# Mutating a helical minibinder against a winged helix protein

A histidine stands on one of the target's helices with leucines and a phenylalanine close by, a polar ring beside an oily patch. The target is a winged helix DNA-binding protein from Candidatus Naiadarchaeales, possibly just one domain of it, and the binder is a 63-residue minibinder. Every structure and outcome here is a computational prediction, untested by experiment.

Target sequence: MPAKSEKSELEALFFRDKPARLLVHIKKEHRSYASVLSRQINATYAHTKEILDRMHSLGLVTFSKTGRTKYVTLTPVGKDLAEHFEALIFKRMGSK

Starting binder: MSEEEMRELIEYVEELLEKIPDNEGLKAVFESIVEEYKKNPEKGEAIMIAFAGILAMMLEEQQ

Predicted structure:
């Protein structure tokens, strides 16, 4: 569950739609797991998986395995797009 | 992608944005990508295509 700090609230208001929020959260994590991501975007596991599969088909994410655990990482294009979203968040919150 | 094809993509993204409520943040992201395209056309093209895909997903979720 995302923190209810002022920054988290602004992120939620600014990026209300789950795909944009998902992209930013994947960028922030070293390894992103669907179960953790679903909590971060306040969605069911099934819905989160559906979004991730569509992001994969768009070339934004890849799926990898470490043993039995599957995790998500951004492609170069996915990272670049996420950086545009992140830069906007920092610009509006910090002015620096 | 040709400049004409990029112009068509930009128009498509603008149409998608008009259909999304509370789109001020998304418009700002769009403008940021346009500036990237001016500086690095190949990178900006790829990012704009990805952005259009994200917008389409958002519209489907608003149904």

That histidine is the target's H84. The binder's second helix lies along it and the neighboring F85 and L88, while the third runs from the target's D80 and L81 toward P19 and R54. Each candidate is made from the running best, initially the starting design, and replaces it only by outperforming it in silico.

## A46M

What does a longer side chain do at position 46, in the binder's third helix? A46M leaves predicted affinity about the same. Alanine rests against the target's V77, and methionine finds no further partner despite its reach. The starting design stays.

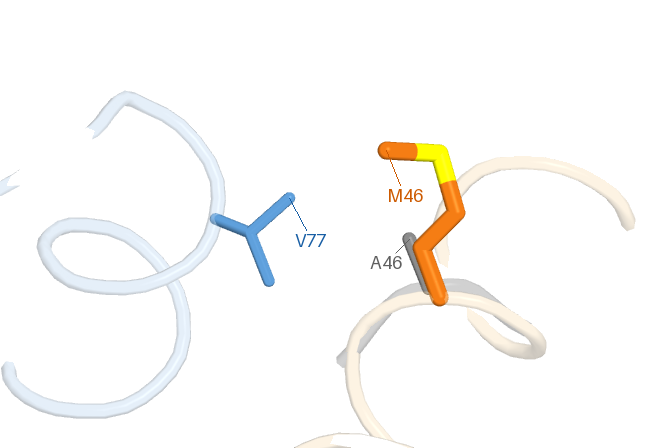
A46M beside the target's V77, with the old side chain gray, the new one orange and target residues blue. Here and below, any dashes link polar atoms that lie close in one sampled model; some don't hold up in repeat predictions, and the text doesn't count them.

## M57Q

How does glutamine compare with methionine farther along that helix? M57Q is a predicted loss and is dropped. Methionine lies against the target's P19, R54 and L58; glutamine keeps P19 and R54 but trades L58 for I51. The side chains are similar in length, so a polar amide probably suits these largely oily surroundings less well.

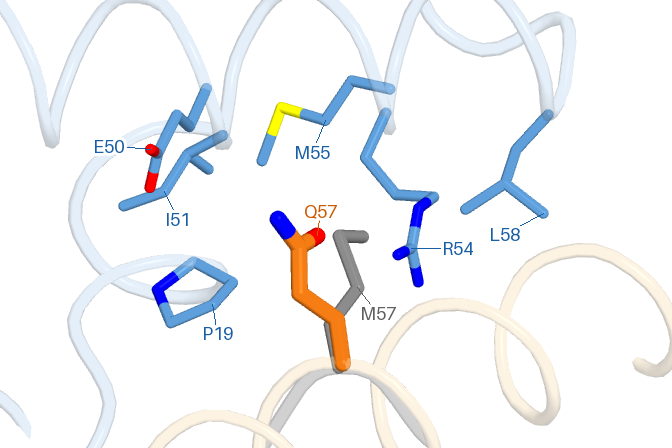
M57Q among the target's P19, I51, R54, M55 and L58.

## D22Q

What happens when a binder loop gives up a negative charge? With D22Q, the design performs about as before in silico. The salt bridge to the target's R16 becomes a hydrogen bond, and the binder's I54 picks up the target's M55. The charge seems dispensable when a polar contact remains. D22 is retained.

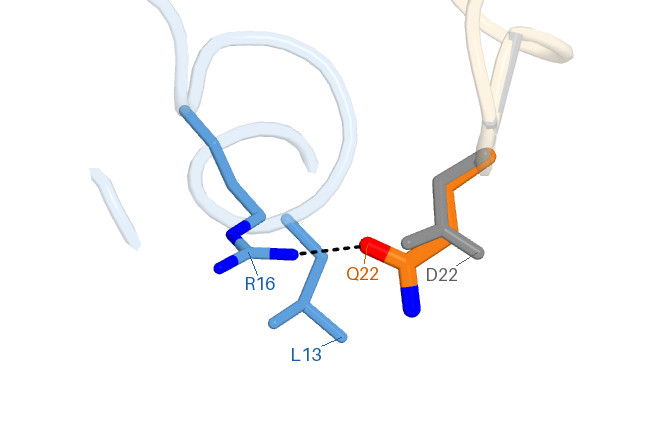
D22Q near the target's L13 and R16.

## S32Y and I33H

How do two rings fare side by side in the second helix? S32Y with I33H is far less likely to bind, by the model, and is discarded. Serine had hydrogen-bonded to the target's H84 and isoleucine had pressed against it, but the candidate has no reliable placement on the target. Crowding around the histidine is plausible, though neither mutation can be singled out.

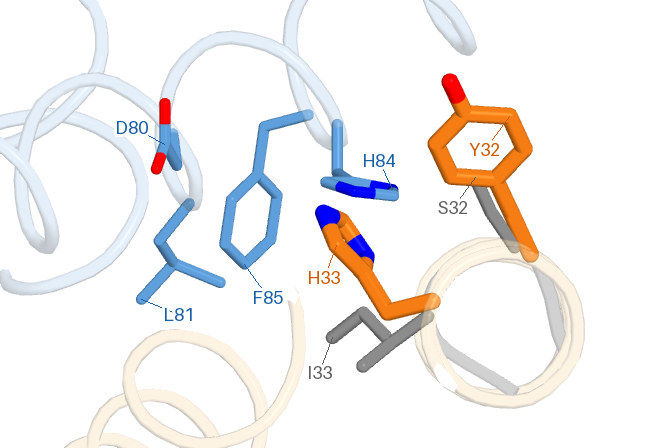
S32Y and I33H, laid onto the earlier design's pose, by the target's D80, L81, H84 and F85.

## L26F and I54F

What about phenylalanines in both the second and third helices? L26F with I54F brings a predicted gain. The binder's L26 met the target's F85, whereas F26 also reaches F15, D17 and A20. The binder's I54 met the target's P19 and L60, and F54 adds A20, L23, L81 and F85.

Elsewhere, the binder's M57 gains the target's M55, while the binder's M58 and E61 lose the target's A20 and P19, respectively. The broad rings appear to fill hydrophobic space that the smaller side chains left open. They share the credit, and both enter the running best.

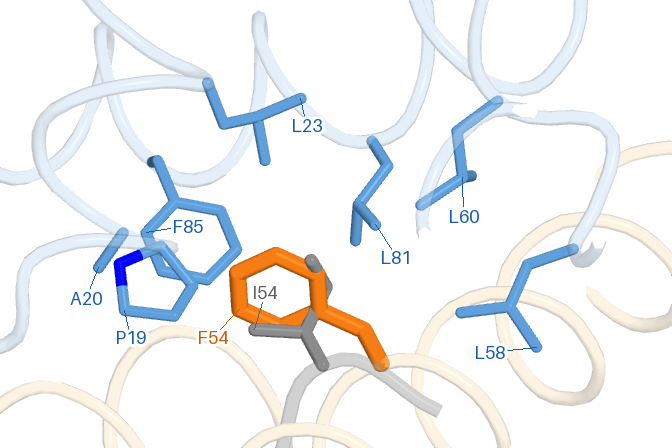
I54F among the target's P19, A20, L23, L58, L60, L81 and F85.

## E36Y and A50K

Does it matter if the second helix takes a tyrosine and the third a lysine? E36Y with A50K makes no clear difference to predicted affinity. Tyrosine leans on the target's H84, as glutamate did. Where alanine only grazed the surface, lysine lies against the target's L60 and V77 and hydrogen-bonds to the backbone of L58.

However, the binder's K43 loses its salt bridge to the target's D80, and the binder's F54 loses the target's L81. Gains and losses may cancel. Neither mutation is kept.

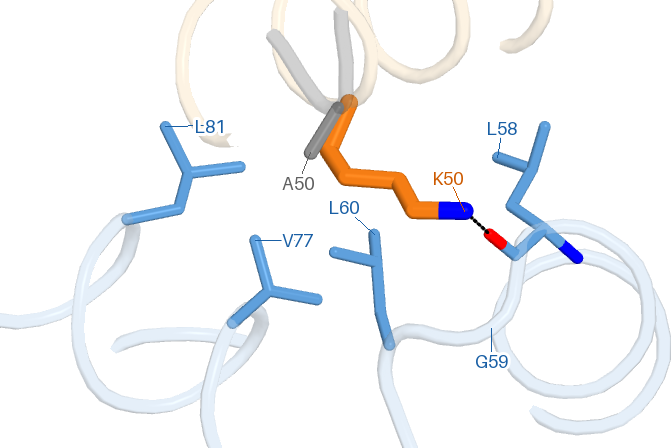
A50K near the target's L58, G59, L60, V77 and L81.

## I10K and V13A

How does the complex respond to mutations in the binder's first helix? I10K with V13A performs on a par with the running best in silico. Neither position has a lasting contact with the target, before or after, which probably explains the indifference. The binder's V29 slips off the target's F15 at no apparent cost, and the pair is left behind.

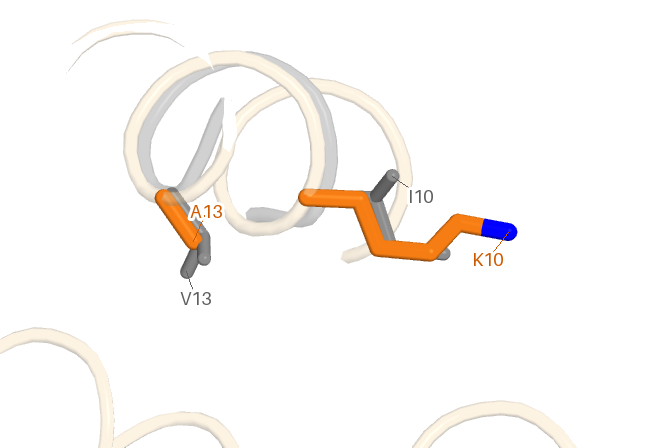
I10K and V13A, with no target residue close enough to be drawn.

## A28I and F51A

What if one side chain grows in the second helix while another shrinks in the third? A28I with F51A is predicted to destabilize the complex severely. Isoleucine keeps alanine's contact with the target's L88. At binder position 51, however, phenylalanine had covered the target's L81 and F85, and alanine scarcely reaches L81.

The binder's F26 also loses the target's A20, and its K43 loses the target's D80. A cavity at position 51 is the likeliest cause, although the mutations are not tested apart. Both are dropped.

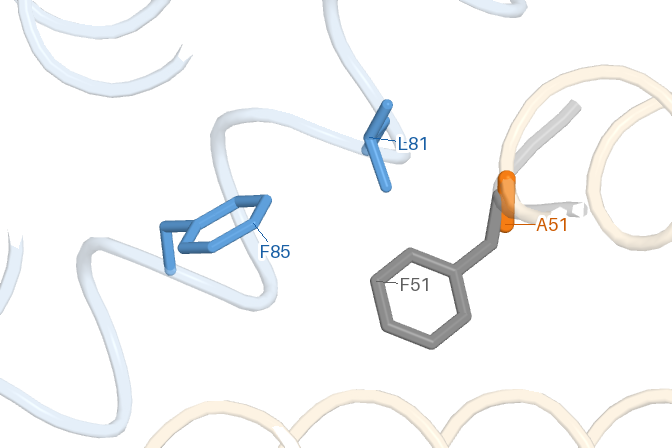
F51A beside the target's L81 and F85.

## F54Y

What difference does one hydroxyl make on the binder's ring at position 54? With F54Y, predicted affinity is lower. Tyrosine hydrogen-bonds to the target's D17 and the backbone of A20, but gives up L23, L60 and L81. The binder's F26 also loses the target's F15 and A20.

The hydroxyl seems to draw the ring toward polar partners and away from the hydrophobic pocket, so new hydrogen bonds need not be a good bargain. Phenylalanine stays.

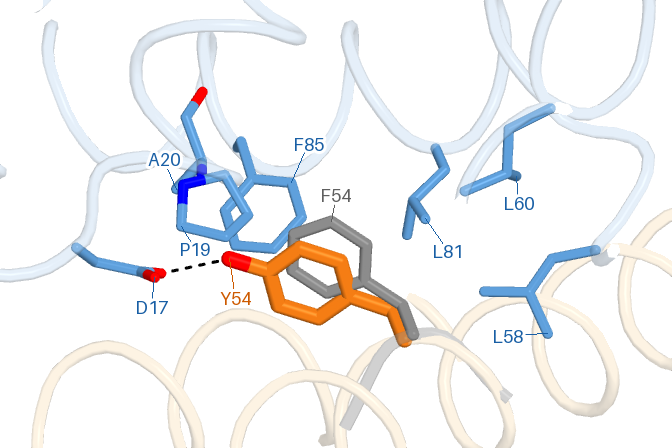
F54Y among the target's D17, P19, A20, L58, L60, L81 and F85.

## E36L and I47E

Can a negative charge move from the second helix to the third? E36L with I47E gives a large predicted loss, with no dependable binding arrangement, and is set aside. The binder's E36 had touched the target's H84, and its I47 had nestled against the target's D80, L81 and H84.

A glutamate at position 47 would be partly buried beside an aspartate, which makes it the stronger suspect. Position 36 lost its charge in an earlier candidate without evident harm, but leucine there is never tested alone.

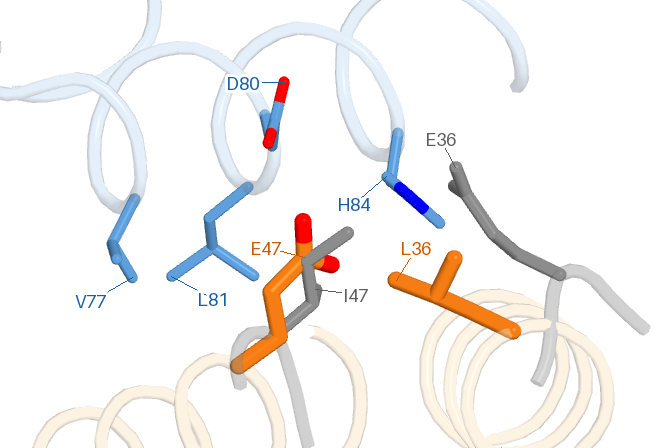
E36L and I47E by the target's V77, D80, L81 and H84.

## E61Q

And if a glutamate near the end of the third helix becomes an amide? E61Q leaves the design about as likely to bind, by the model. Glutamate only brushes the target's H47 and R54 here, and glutamine brushes those and E50. With so little contact, the charge seems to count for little. The running best is unchanged.

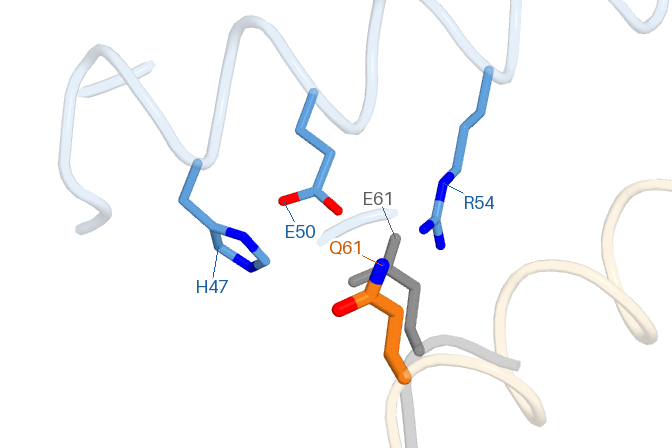
E61Q near the target's H47, E50 and R54.

## I33Q

How does glutamine do at position 33 in the second helix? I33Q underperforms by a wide margin in silico. Isoleucine sat firmly against the target's H84, whereas glutamine makes only glancing contact with H84 and L81. Farther away, the binder's F26 loses the target's F15, D17 and A20.

This mutation comes alone, so the effect belongs to position 33. Isoleucine's branched, nonpolar shape may help seat the whole helix, and it is retained.

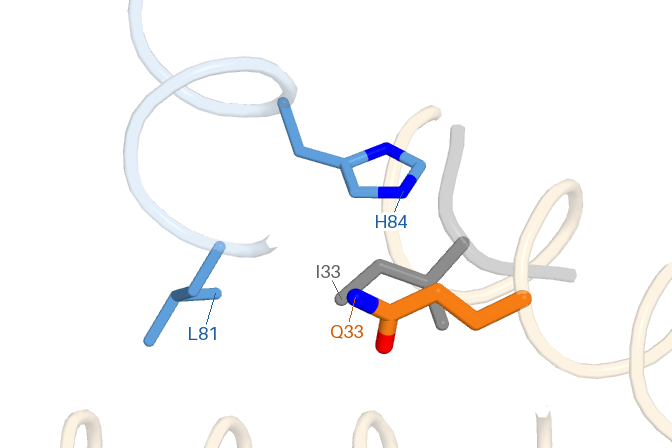
I33Q beside the target's L81 and H84.

## I33L and F54I

What follows when positions 33 and 54 change but both stay hydrophobic? With I33L and F54I, predicted affinity is much lower. Leucine still meets the target's H84, but isoleucine at binder position 54 keeps only L60 from the pocket the ring had filled. The binder's F26 loses the target's F15 and D17, and its M57 loses the target's M55.

An underfilled pocket is a reasonable explanation, though leucine's different shape could contribute. Neither mutation goes forward.

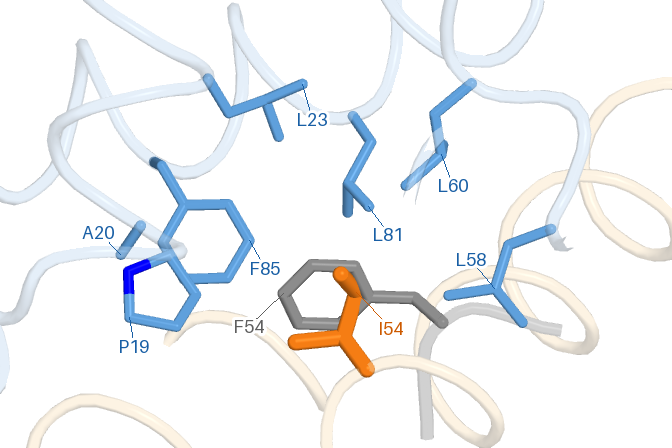
F54I among the target's P19, A20, L23, L58, L60, L81 and F85.

## G25D

What does an aspartate do in place of the glycine early in the second helix? G25D is predicted to stabilize the complex. Glycine hardly met the target's F15 and L88. Aspartate rests against both and forms a salt bridge with the target's R92.

The side chain apparently supplies both packing and a complementary charge where there was almost nothing. This candidate becomes the running best.

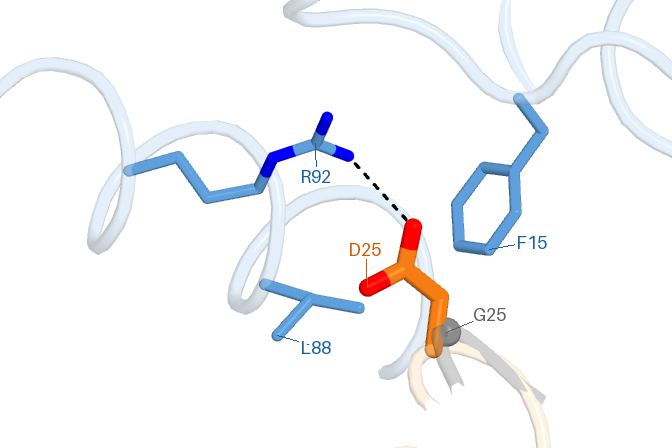
G25D with the target's F15, L88 and R92.

## G53N and E60Q

What comes of two amides in the third helix? G53N with E60Q yields neither a clear predicted gain nor a loss. Asparagine settles against the target's L58, which glycine only skimmed. Glutamine gives up the salt bridge to the target's R54, but the binder's E61 forms one instead, perhaps compensating. The pair is not adopted.

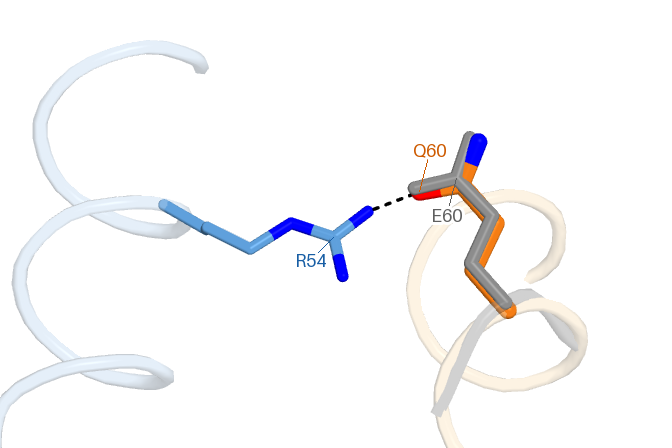
E60Q beside the target's R54.

## D25E and M57A

Suppose the acid at binder position 25 lengthens while position 57 shortens? D25E with M57A makes the design much less likely to bind, by the model. Glutamate still touches the target's F15 and L88 but misses the salt bridge to R92. Alanine barely reaches the target's R54 and L58, leaving P19 and M55 behind, and the binder's F54 loses the target's L23.

Either the missing ion pair or the missing hydrophobic bulk could be responsible, and both may be. D25 and M57 remain.

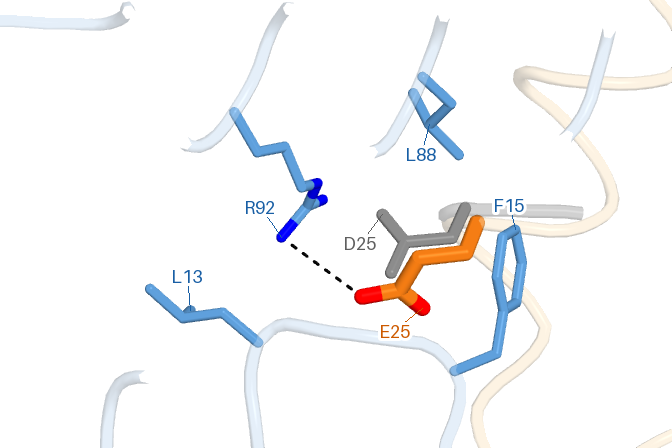
D25E near the target's L13, F15, L88 and R92.

## F51L and E61M

How do a leucine and a methionine fare in the third helix? F51L with E61M outperforms the running best in silico. Leucine preserves phenylalanine's contacts with the target's L81 and F85, suggesting that this spot needs some hydrophobic bulk but no ring. In the design carrying D25, the binder's E61 touches the target's P19 and hydrogen-bonds to H47; methionine lies against the target's E50 and I51 instead.

Contact with the target's H84 also shifts, as the binder's V29 gains packing and S32 loses it. The new nonpolar contact at position 61 may help, but the credit cannot be divided. Both mutations are carried forward.

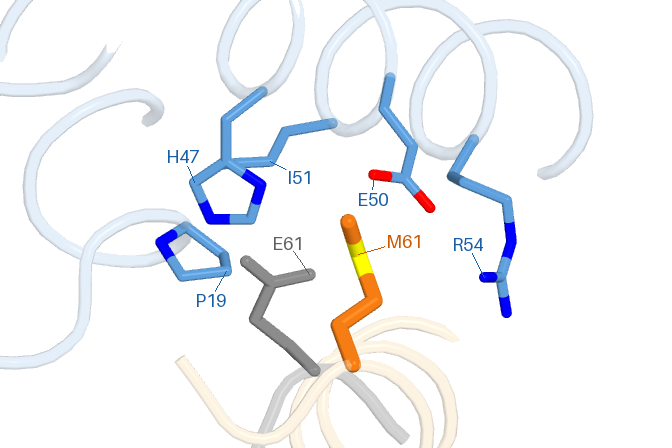
E61M among the target's P19, H47, E50, I51 and R54.

## F26H and F54L

What happens with histidine and leucine at binder positions 26 and 54? F26H with F54L is a steep predicted loss, and the model cannot place the binder with confidence. The phenylalanines had together covered the target's surface from F15 and A20 across to L81 and F85. Histidine is more polar and leucine smaller, so either could undermine that packing. The running best stands.

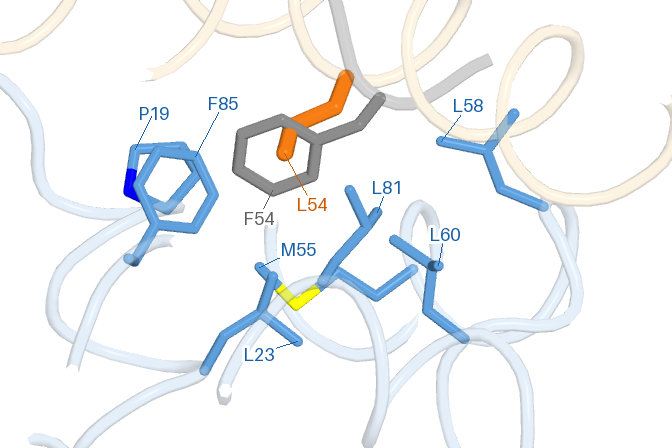
F54L among the target's P19, L23, M55, L58, L60, L81 and F85.

## The final design and what the target asks of a binder

The best design overall carries G25D, L26F, F51L, I54F and E61M. Its predicted affinity is far higher than the starting design's, and its interface is modelled with confidence.

Final binder: MSEEEMRELIEYVEELLEKIPDNEDFKAVFESIVEEYKKNPEKGEAIMIALAGFLAMMLEMQQ

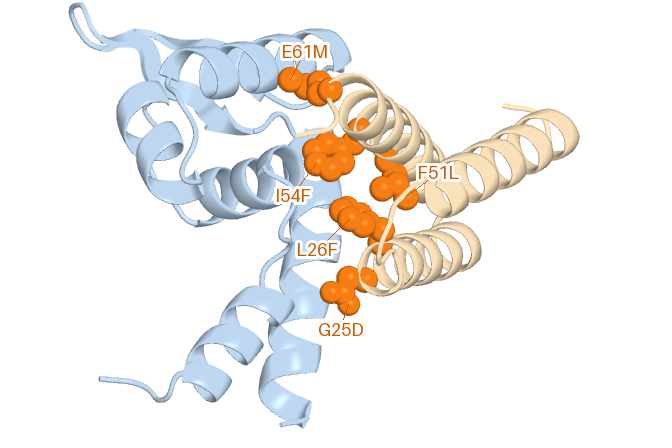
The whole final complex, with the target pale blue, the binder pale orange and the side chains that differ from the start as orange spheres.

The predictions favor a hydrophobic center built around the target's F85. That means phenylalanine at binder position 54, in the pocket lined by the target's P19, A20, L23, L60 and L81, and another at binder position 26, reaching toward the target's F15. Binder position 51 appears to need at least a medium-sized nonpolar side chain, such as leucine.

Around that center, they favor isoleucines at binder positions 33 and 47 against the target's H84, with serine at 32 hydrogen-bonding to it. Methionine suits binder position 57 and, less certainly, 61. The best-supported charge is aspartate at binder position 25, paired with the target's R92, while the charges at 22, 36 and 60 seem negotiable.

The predictions argue against a hydroxyl on the ring at binder position 54 and against glutamine at 33 or 57. On the evidence of paired mutations, they also discourage shrinking 54, cutting 51 or 57 down to alanine, crowding the target's H84 with rings at 32 and 33, and placing an acid at binder position 47 beside the target's D80.